# Reshaping a minibinder against FlbT

The surface we are looking at is a largely helical face of FlbT, a flagellum biosynthesis repressor protein from Sphingomonadales. It offered a binder exposed methionine, leucine and alanine side chains, with aspartates and arginines among them.

Here is the target: MAFKLSLDPGEKFAVNGAVIVNGDKHAVLTVDNQAGVLRDSDVIREDEARTPATRLYFVCMLSYLDADAADSHYPRFSEHMDAFMDVVENPRVRLICAQVSLAMMNREYYRALTGCRELIAYETLILGDINAELRLQSRA

And here is the starting minibinder, 67 residues long: NKEISKEALKKFYKIFLKVDPKESDEKYEKLKKIVENSDKMSKEEEVKKFEEVLNEFIEMVDKLEAQ

This is the structural model for those sequences.
Amino acid sequence: MAFKLSLDPGEKFAVNGAVIVNGDKHAVLTVDNQAGVLRDSDVIREDEARTPATRLYFVCMLSYLDADAADSHYPRFSEHMDAFMDVVENPRVRLICAQVSLAMMNREYYRALTGCRELIAYETLILGDINAELRLQSRA
Amino acid sequence: NKEISKEALKKFYKIFLKVDPKESDEKYEKLKKIVENSDKMSKEEEVKKFEEVLNEFIEMVDKLEAQ
């Protein structure tokens, strides 16, 4: 499967475990075969994965970027999924967790990442609500 | 293969218990039978059967939210 990747100056992308930084000019690359490719905006570093949902995303990202090693990441995926589900009560969010788990089981790693973005969005919303409540309490 | 299937079973069961404990046992037993027979089916077939159970669970949640 071939696709084109358009890159702004300085834009980064990851492919098969390598991180590539575009130079100082706009570039268009063709990826001629099947490969795990993510734009910089979709890549996180391990030290940025500080919440259950972002840790889950990070492990799924490793599996996507290096599918040959994906089975070696599965124990970490399982551990992080347990941690996320321990703090989530919302039935719809738990259904997303099931969809991510099914995607990982079927080696559909990009679909798993899409589900993880939804989990992160939920988590961000919850953290925003908690922070707002704490600020209201501190004004008392 | 089968270790991954067993872990997926555990995740689905944990999900079912938190959403509807009363309905969880039926869904779990369906998935458990799928995992017990995983050696006799392709990975694609196993995943399809898990997906069928997930769809039943989605419909259950839809009914609960409509109440």
């Amino acid at each position: 499967m071939a696709f084109k990747l358009s890159l702004d100056p300085g834009e980064k992308f990851a492919v098969n475990g390598a991180v590539i930084v575009n130079g100082d000019k706009h570039a268009v690359l063709t990826v001629d075969n099947q490969a795990g490719v993510l734009r910089d905006s979709d890549v996180i570093r391990e030290d940025e994965a500080r919440t259950p949902a972002t840790r889950l995303y990070f492990v799924c990202m490793l599996s996507y970027l290096d599918a040959d090693a994906a089975d070696s990441h599965y124990p970490r995926f399982s551990e992080h999924m347990d941690a996320f589900m321990d703090v989530v009560e919302n039935p719809r969010v738990r259904l997303i967790c099931a969809q991510v788990s099914l995607a990982m089981m079927n080696r559909e790693y990009y679909r798993a990442l899409t589900g993880c973005r939804e989990l992160i969005a939920y988590e961000t919303l919850i953290l925003g609500d908690i922070n707002a409540e704490l600020r209201l309490q501190s004004r008392a | 293969n089968k270790e991954i299937s067993k872990e997926a079973l555990k995740k689905f069961y944990k999900i079912f218990l938190k959403v509807d404990p009363k309905e969880s046992d039926e869904k779990y037993e369906k998935l458990k039978k799928i995992v017990e027979n995983s050696d006799k089916m392709s990975k694609e077939e196993e995943v399809k059967k898990f997906e069928e159970v997930l769809n039943e669970f989605i419909e259950m949640v839809d009914k609960l939210e409509a109440q």

Nobody measured binding here; every structure and outcome you will meet was computed.

At the outset, the binder's first helix lay against the target's Met85 and Ala98 and formed salt bridges with its Asp82 and Asp86. The third helix ran from the target's Met105, past Leu95, to Arg92. A script chose the swaps, making each variant from the best design so far, which I will call the baseline.

## 1. A8Y, P21R, K43P

What A8Y, P21R and K43P produced was weaker predicted binding. The binder's Ala8 and Lys43 had only grazed the target's Met105, and Pro21 sat in a loop without a lasting contact. Afterward, the binder could not be placed reliably. A proline might have disturbed the third helix, or a tyrosine crowded the first, but we cannot separate those possibilities. The starting design remained the baseline.

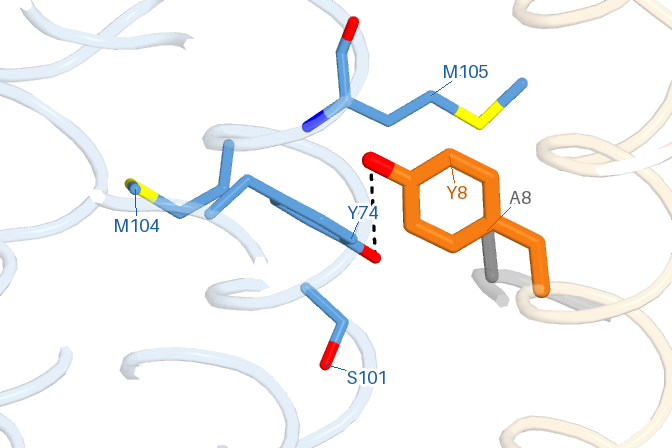
A8Y beside the target's Tyr74, Ser101 and Met105, with the old side chain gray, the new one orange and target residues blue. Dashes in these pictures mark polar contacts in a single prediction; the discussion ignores those that don't recur across predictions.

## 2. E7W, V19M, F50M

Here, E7W, V19M and F50M rendered the binder less sticky toward FlbT in the prediction. On the first helix, Glu7 had hydrogen-bonded to the target's Ser78, and Val19 had rested on its Pro91. On the third, Phe50 had covered the target's Met105. No trustworthy arrangement emerged with all three changed, so the cause stayed open, and the swaps were dropped.

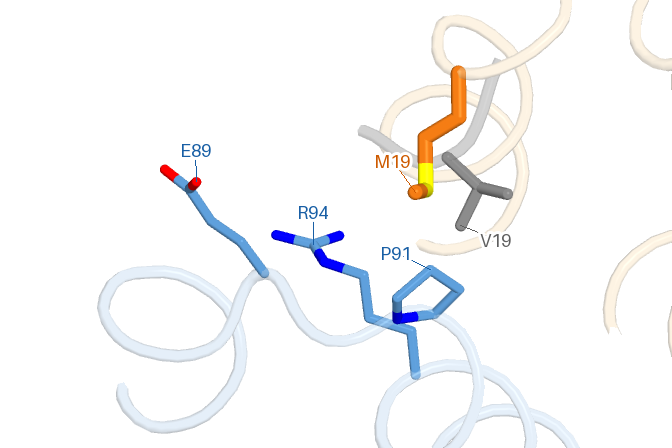
V19M near the target's Glu89, Pro91 and Arg94.

## 3. A8N, V19L, D20F

The A8N, V19L, D20F variant was predicted to bind far more avidly than the baseline. The binder shifted on the surface. Where alanine had offered little, its Asn8 hydrogen-bonded to both the backbone and side chain of the target's Asp71 and nestled against Tyr74 and Pro75. The binder's Ser5 also bonded to Asp71, while its Glu7 let go of the target.

Farther along the first helix, Leu19 traded the target's Pro91 for Met85, Arg94 and Ala98. Phe20, in the following loop, found no regular partner. An amide can donate hydrogen bonds to both a carboxylate and a backbone carbonyl, so Asn8 plausibly helped, although no swap was tested alone. All three entered the baseline.

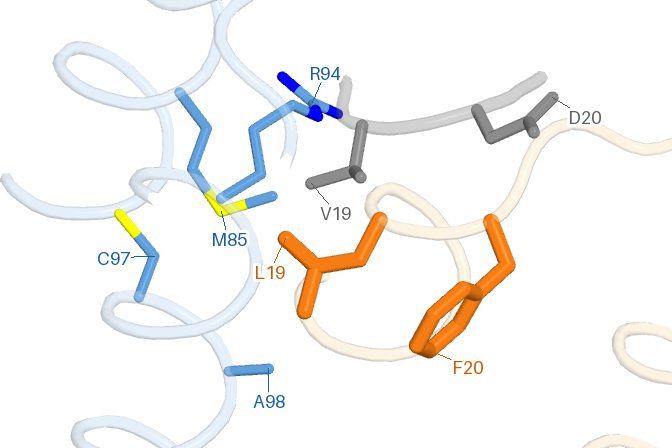
V19L and D20F with the target's Met85, Arg94, Cys97 and Ala98, the old binder laid onto the new pose.

## 4. E51H, L54F, F57H

In terms of predicted binding, E51H, L54F and F57H were a large step backward. All sat on the third helix. His51 settled onto the target's Leu102, which glutamate had only brushed, and Phe54 reached it too. But His57 scarcely met the target's Leu95, where phenylalanine had packed, and the binder's Val47 lost the target's Met105 and Asn106. A smaller, more polar ring at 57 may have covered leucine poorly. The baseline stood.

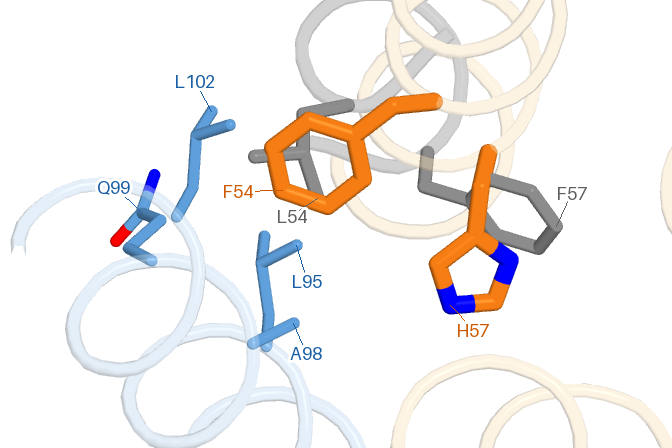
L54F and F57H facing the target's Leu95, Ala98, Gln99 and Leu102.

## 5. K18D, E51V, V61M

With K18D, E51V and V61M in place, modelled binding was much weaker than for the baseline. The binder's Lys18 had formed salt bridges with the target's Asp82 and Asp86, and Val61 had fitted against the target's Pro91, Arg92 and Leu95; Glu51 had made little contact. The new complex was too uncertain to read. An aspartate facing two aspartates would be expected to repel them, though the other swaps could have shared the blame. None was kept.

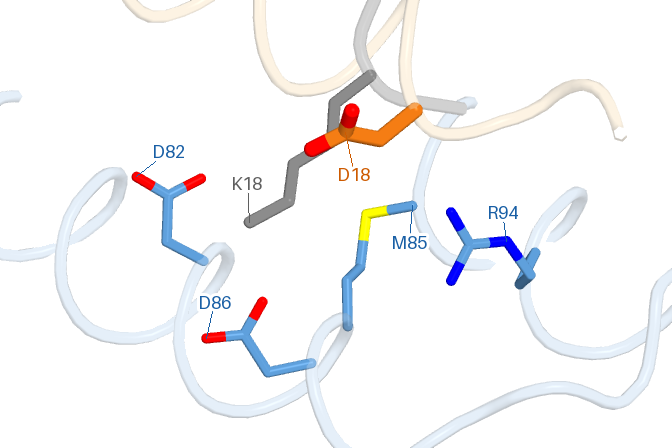
K18D opposite the target's Asp82, Met85, Asp86 and Arg94.

## 6. V61W

What V61W produced on its own was much weaker predicted binding. Near the end of the third helix, valine had touched the target's Pro91, Arg92 and Leu95; tryptophan kept only Pro91. The neighboring Asp62 lost its salt bridge to the target's Arg92, and even the binder's distant Ile4 and Ser5 lost contacts. I read this as a ring too bulky for the site, nudging the whole binder. Valine stayed.

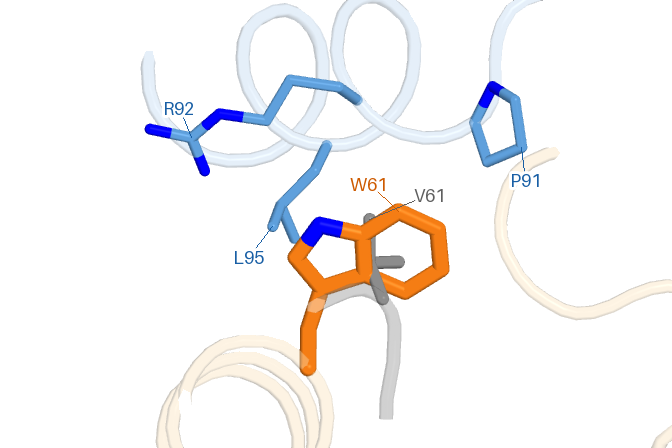
V61W beside the target's Pro91, Arg92 and Leu95.

## 7. F57Y

In this variant, F57Y rendered the modelled binder stickier toward FlbT. Phenylalanine, on the third helix, had leaned on the target's Leu95. Tyrosine preserved that contact, reached the target's Pro91 and hydrogen-bonded to its backbone. The gain belonged to this single swap, and probably came from extending the side chain's reach while keeping a broad aromatic face over leucine. Tyr57 joined the baseline.

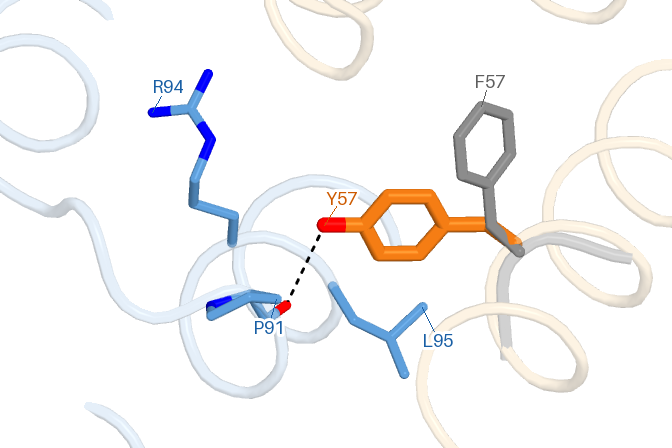
F57Y beside the target's Pro91, Arg94 and Leu95.

## 8. F16M, D25P, K27L

The F16M, D25P, K27L variant was expected to bind more avidly than the baseline. On the first helix, Met16 lay against the target's Ala98, just as phenylalanine had. Positions 25 and 27, on the second helix, had no persistent contact with FlbT before or after. The contacts did not explain this gain. All three swaps were carried forward.

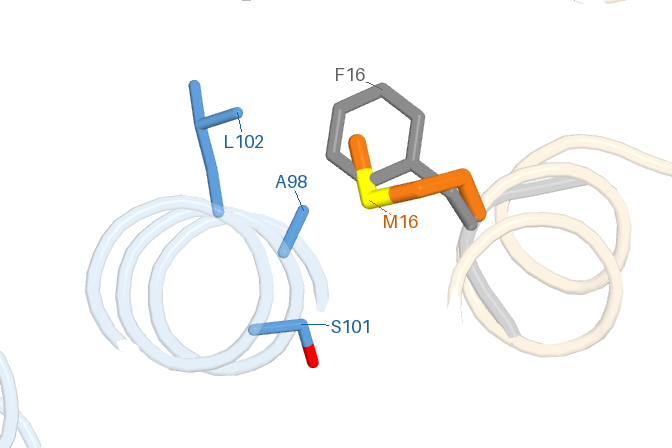
F16M near the target's Ala98, Ser101 and Leu102.

## 9. N1I, K18P, V47G

For computed binding, N1I, K18P and V47G were a major setback. The binder's Asn1 had been free of the target, but Lys18 had paired with the target's Asp82 and Asp86, and Val47 had covered its Leu102, Met105 and Asn106. No dependable placement was found afterward. Proline and glycine removed those side chains, and both tend to destabilize helices, so the fold may have suffered along with the interface. The baseline was unchanged.

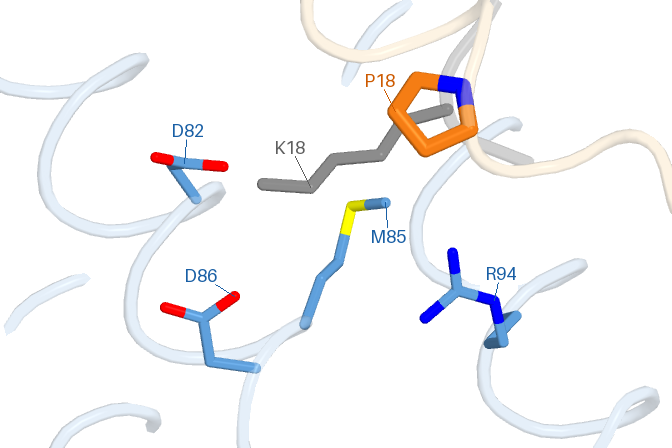
K18P opposite the target's Asp82, Met85, Asp86 and Arg94.

## 10. N1Q

With N1Q in place, predicted binding was about the same as for the baseline. Asparagine at the binder's tip had held nothing, and the longer glutamine merely skimmed the target's Ala67, Asp68 and Arg107. The binder's Lys14 lost its salt bridge to the target's Asp82, apparently at little cost. The swap was not adopted.

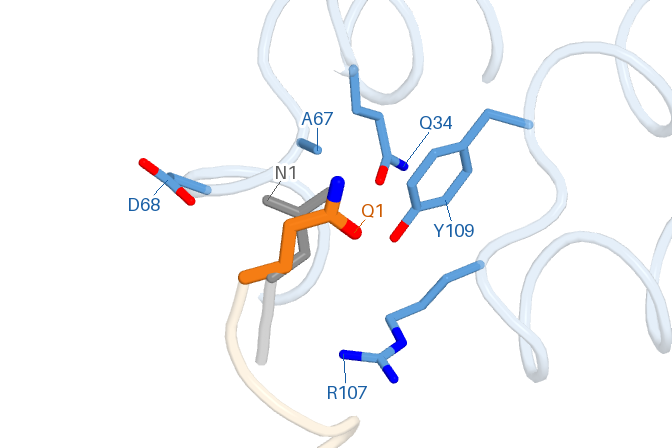
N1Q near the target's Ala67, Asp68 and Arg107.

## 11. N1S, E3Q, L54F

What N1S, E3Q and L54F produced was essentially unaltered binding in the prediction. In the binder's opening loop, Ser1 stayed free and Gln3 made a backbone hydrogen bond to the target's Arg107, while Ile4 and Ser5 released the target's Tyr74 and Asp71. Phe54 kept leucine's partners, the target's Leu95, Ala98 and Gln99, and added Leu102.

Gains and losses may have cancelled. Notice that L54F was tolerated here, suggesting it had not caused the fourth variant's decline by itself. The baseline held.

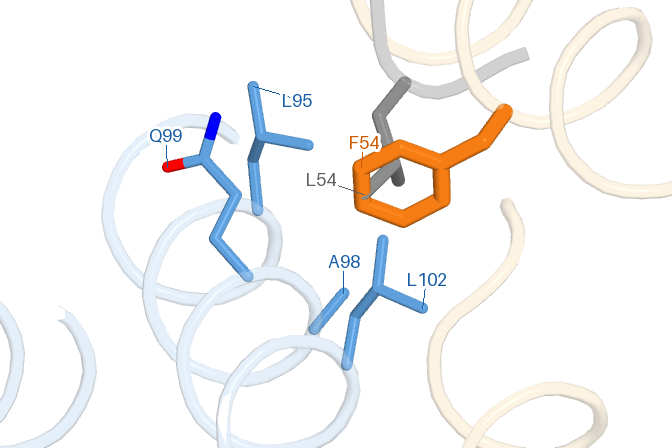
L54F facing the target's Leu95, Ala98, Gln99 and Leu102.

## 12. S5Y, M16V, V47H

Together, S5Y, M16V and V47H rendered the modelled binder far less sticky. Tyr5 lay on the target's Met105, giving up serine's hydrogen bonds to Asp71, and the binder's Asn8 lost a bond to that aspartate too. The shorter Val16 no longer reached the target's Ala98. His47 hydrogen-bonded to the target's Asn106 but abandoned Leu102 and Met105. The new contacts seemingly could not repay losses spread across several sites, and the variant was discarded.

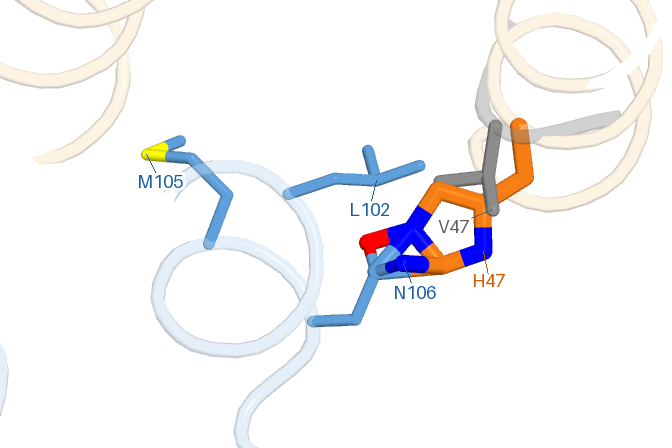
V47H beside the target's Leu102, Met105 and Asn106.

## 13. I4S, K11D, I15A

The I4S, K11D, I15A variant was predicted to bind far less avidly than the baseline. The binder's Ile4 had covered the target's Tyr74 and Met105, and Ile15 its Met81 and Asp82; their small replacements hardly reached the surface. Asp11 kept lysine's contact with the target's Ser78 but lost Pro75. Bonds from the binder's Ser5 and Asn8 to the target's Asp71 also thinned. Lost hydrophobic packing and added negative charge near an acidic stretch could both have contributed. These swaps went no further.

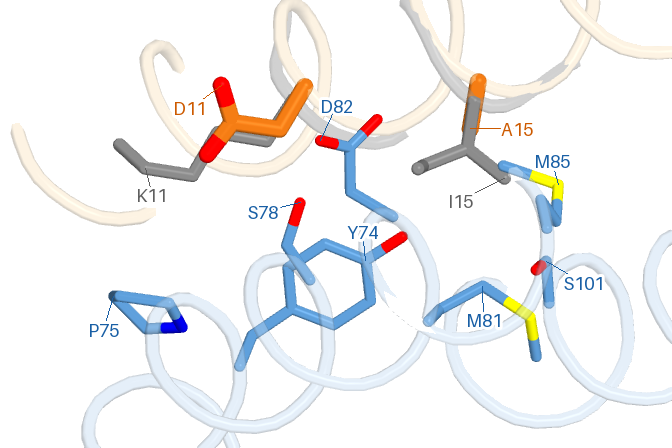
K11D and I15A along the target's Pro75, Ser78, Met81, Asp82 and Met85.

## 14. N1Y, K2Q, Y57W

In terms of predicted binding, N1Y, K2Q and Y57W were neither a gain nor a loss. Neither new residue at the binder's tip engaged FlbT. Trp57 gave up the hydrogen bond to the target's Pro91 but spread over Arg94, Leu95 and Ala98, while the first helix lost some contact with the target's Asp82. Broader packing may have compensated, so tyrosine's hydrogen bond did not appear indispensable. The baseline stayed as it was.

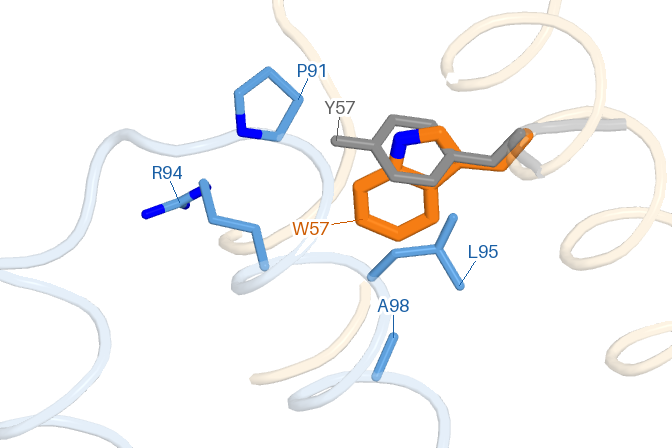
Y57W beside the target's Pro91, Arg94, Leu95 and Ala98.

## 15. K2G, Y57I, E65K

With K2G, Y57I and E65K in place, computed binding was much weaker than for the baseline. Gly2, like lysine before it, just grazed the target's Arg107. Ile57 left the target's Pro91 and Leu95 for Leu102. Lys65 exchanged glutamate's salt bridge with the target's Arg92 for a hydrogen bond to Gln99. Those new partners suggested that the third helix had slid, perhaps through losing both the ring and the charge pairing. The variant was set aside.

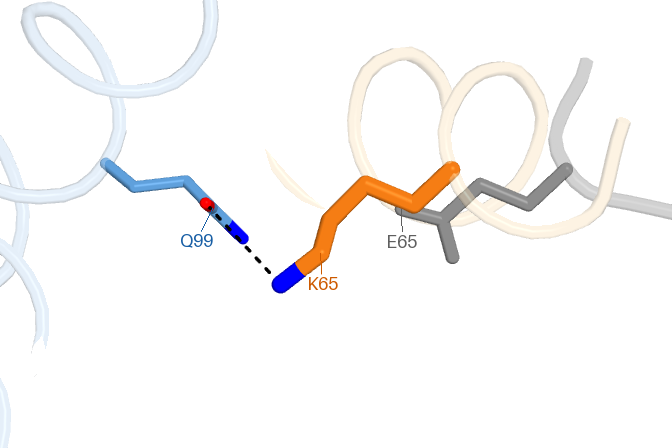
E65K with the target's Gln99, the old binder laid onto the new pose.

## 16. L19V, F50Y, I58A

What L19V, F50Y and I58A produced was roughly unchanged predicted binding. Val19 still touched the target's Ala98, adding Met85 and a backbone hydrogen bond to Arg94. Tyr50 retained the target's Leu102 and gained Met105, while Ala58 nearly lost isoleucine's contact with Leu95. Restoring valine without evident cost hinted that leucine at 19 had not been essential to the third variant's gain, though the accompanying swaps could have masked an effect. The baseline was retained.

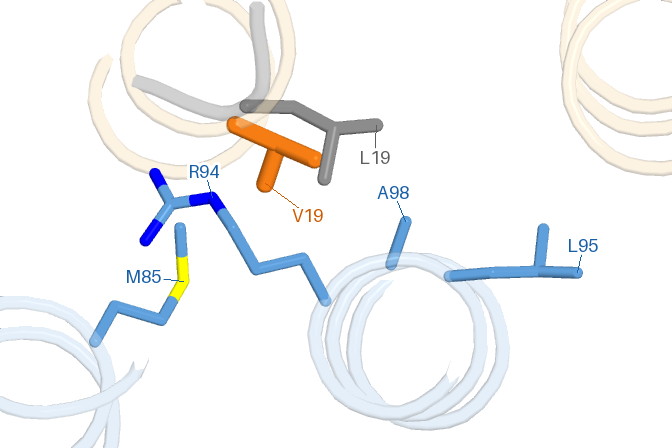
L19V near the target's Met85, Arg94, Leu95 and Ala98.

## What FlbT asked of a binder

The best design carried A8N, F16M, V19L, D20F, D25P, K27L and F57Y. It was predicted to bind far better than the start, with a confidently modelled interface.

Here is its sequence: NKEISKENLKKFYKIMLKLFPKESPELYEKLKKIVENSDKMSKEEEVKKFEEVLNEYIEMVDKLEAQ

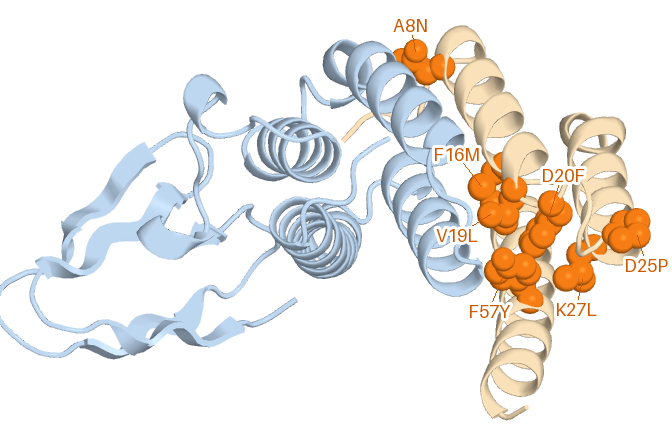
The whole final complex, with the target pale blue, the binder pale orange and side chains that differ from the start as orange spheres.

So what should you take away? The predictions favored small hydrogen-bonding side chains at binder positions 5 and 8, facing the target's Asp71. They also favored matched charges: lysine at 18 for the target's Asp82 and Asp86, and acidic residues at 62 and 65 for its Arg92.

Between those sites, they favored hydrophobic cover, with the binder's Ile4, Phe12, Ile15, Met16 and Val47 spread over the target's Tyr74, Met81, Ala98, Leu102 and Met105. Most of that reading came from contacts and grouped swaps. The cleanest evidence was at binder position 57, where tyrosine beat phenylalanine beside the target's Pro91 and Leu95, and at 61, where compact valine far outdid tryptophan.

The binder's first three residues and positions 19, 50, 54 and 58 tolerated some changes, and tryptophan appeared acceptable at 57. To follow the predictions, keep a large aromatic ring there, and avoid bulk at 61, reversed charges at 18 and 65, shrunken side chains at 4 and 15, and proline or glycine within the two contacting helices.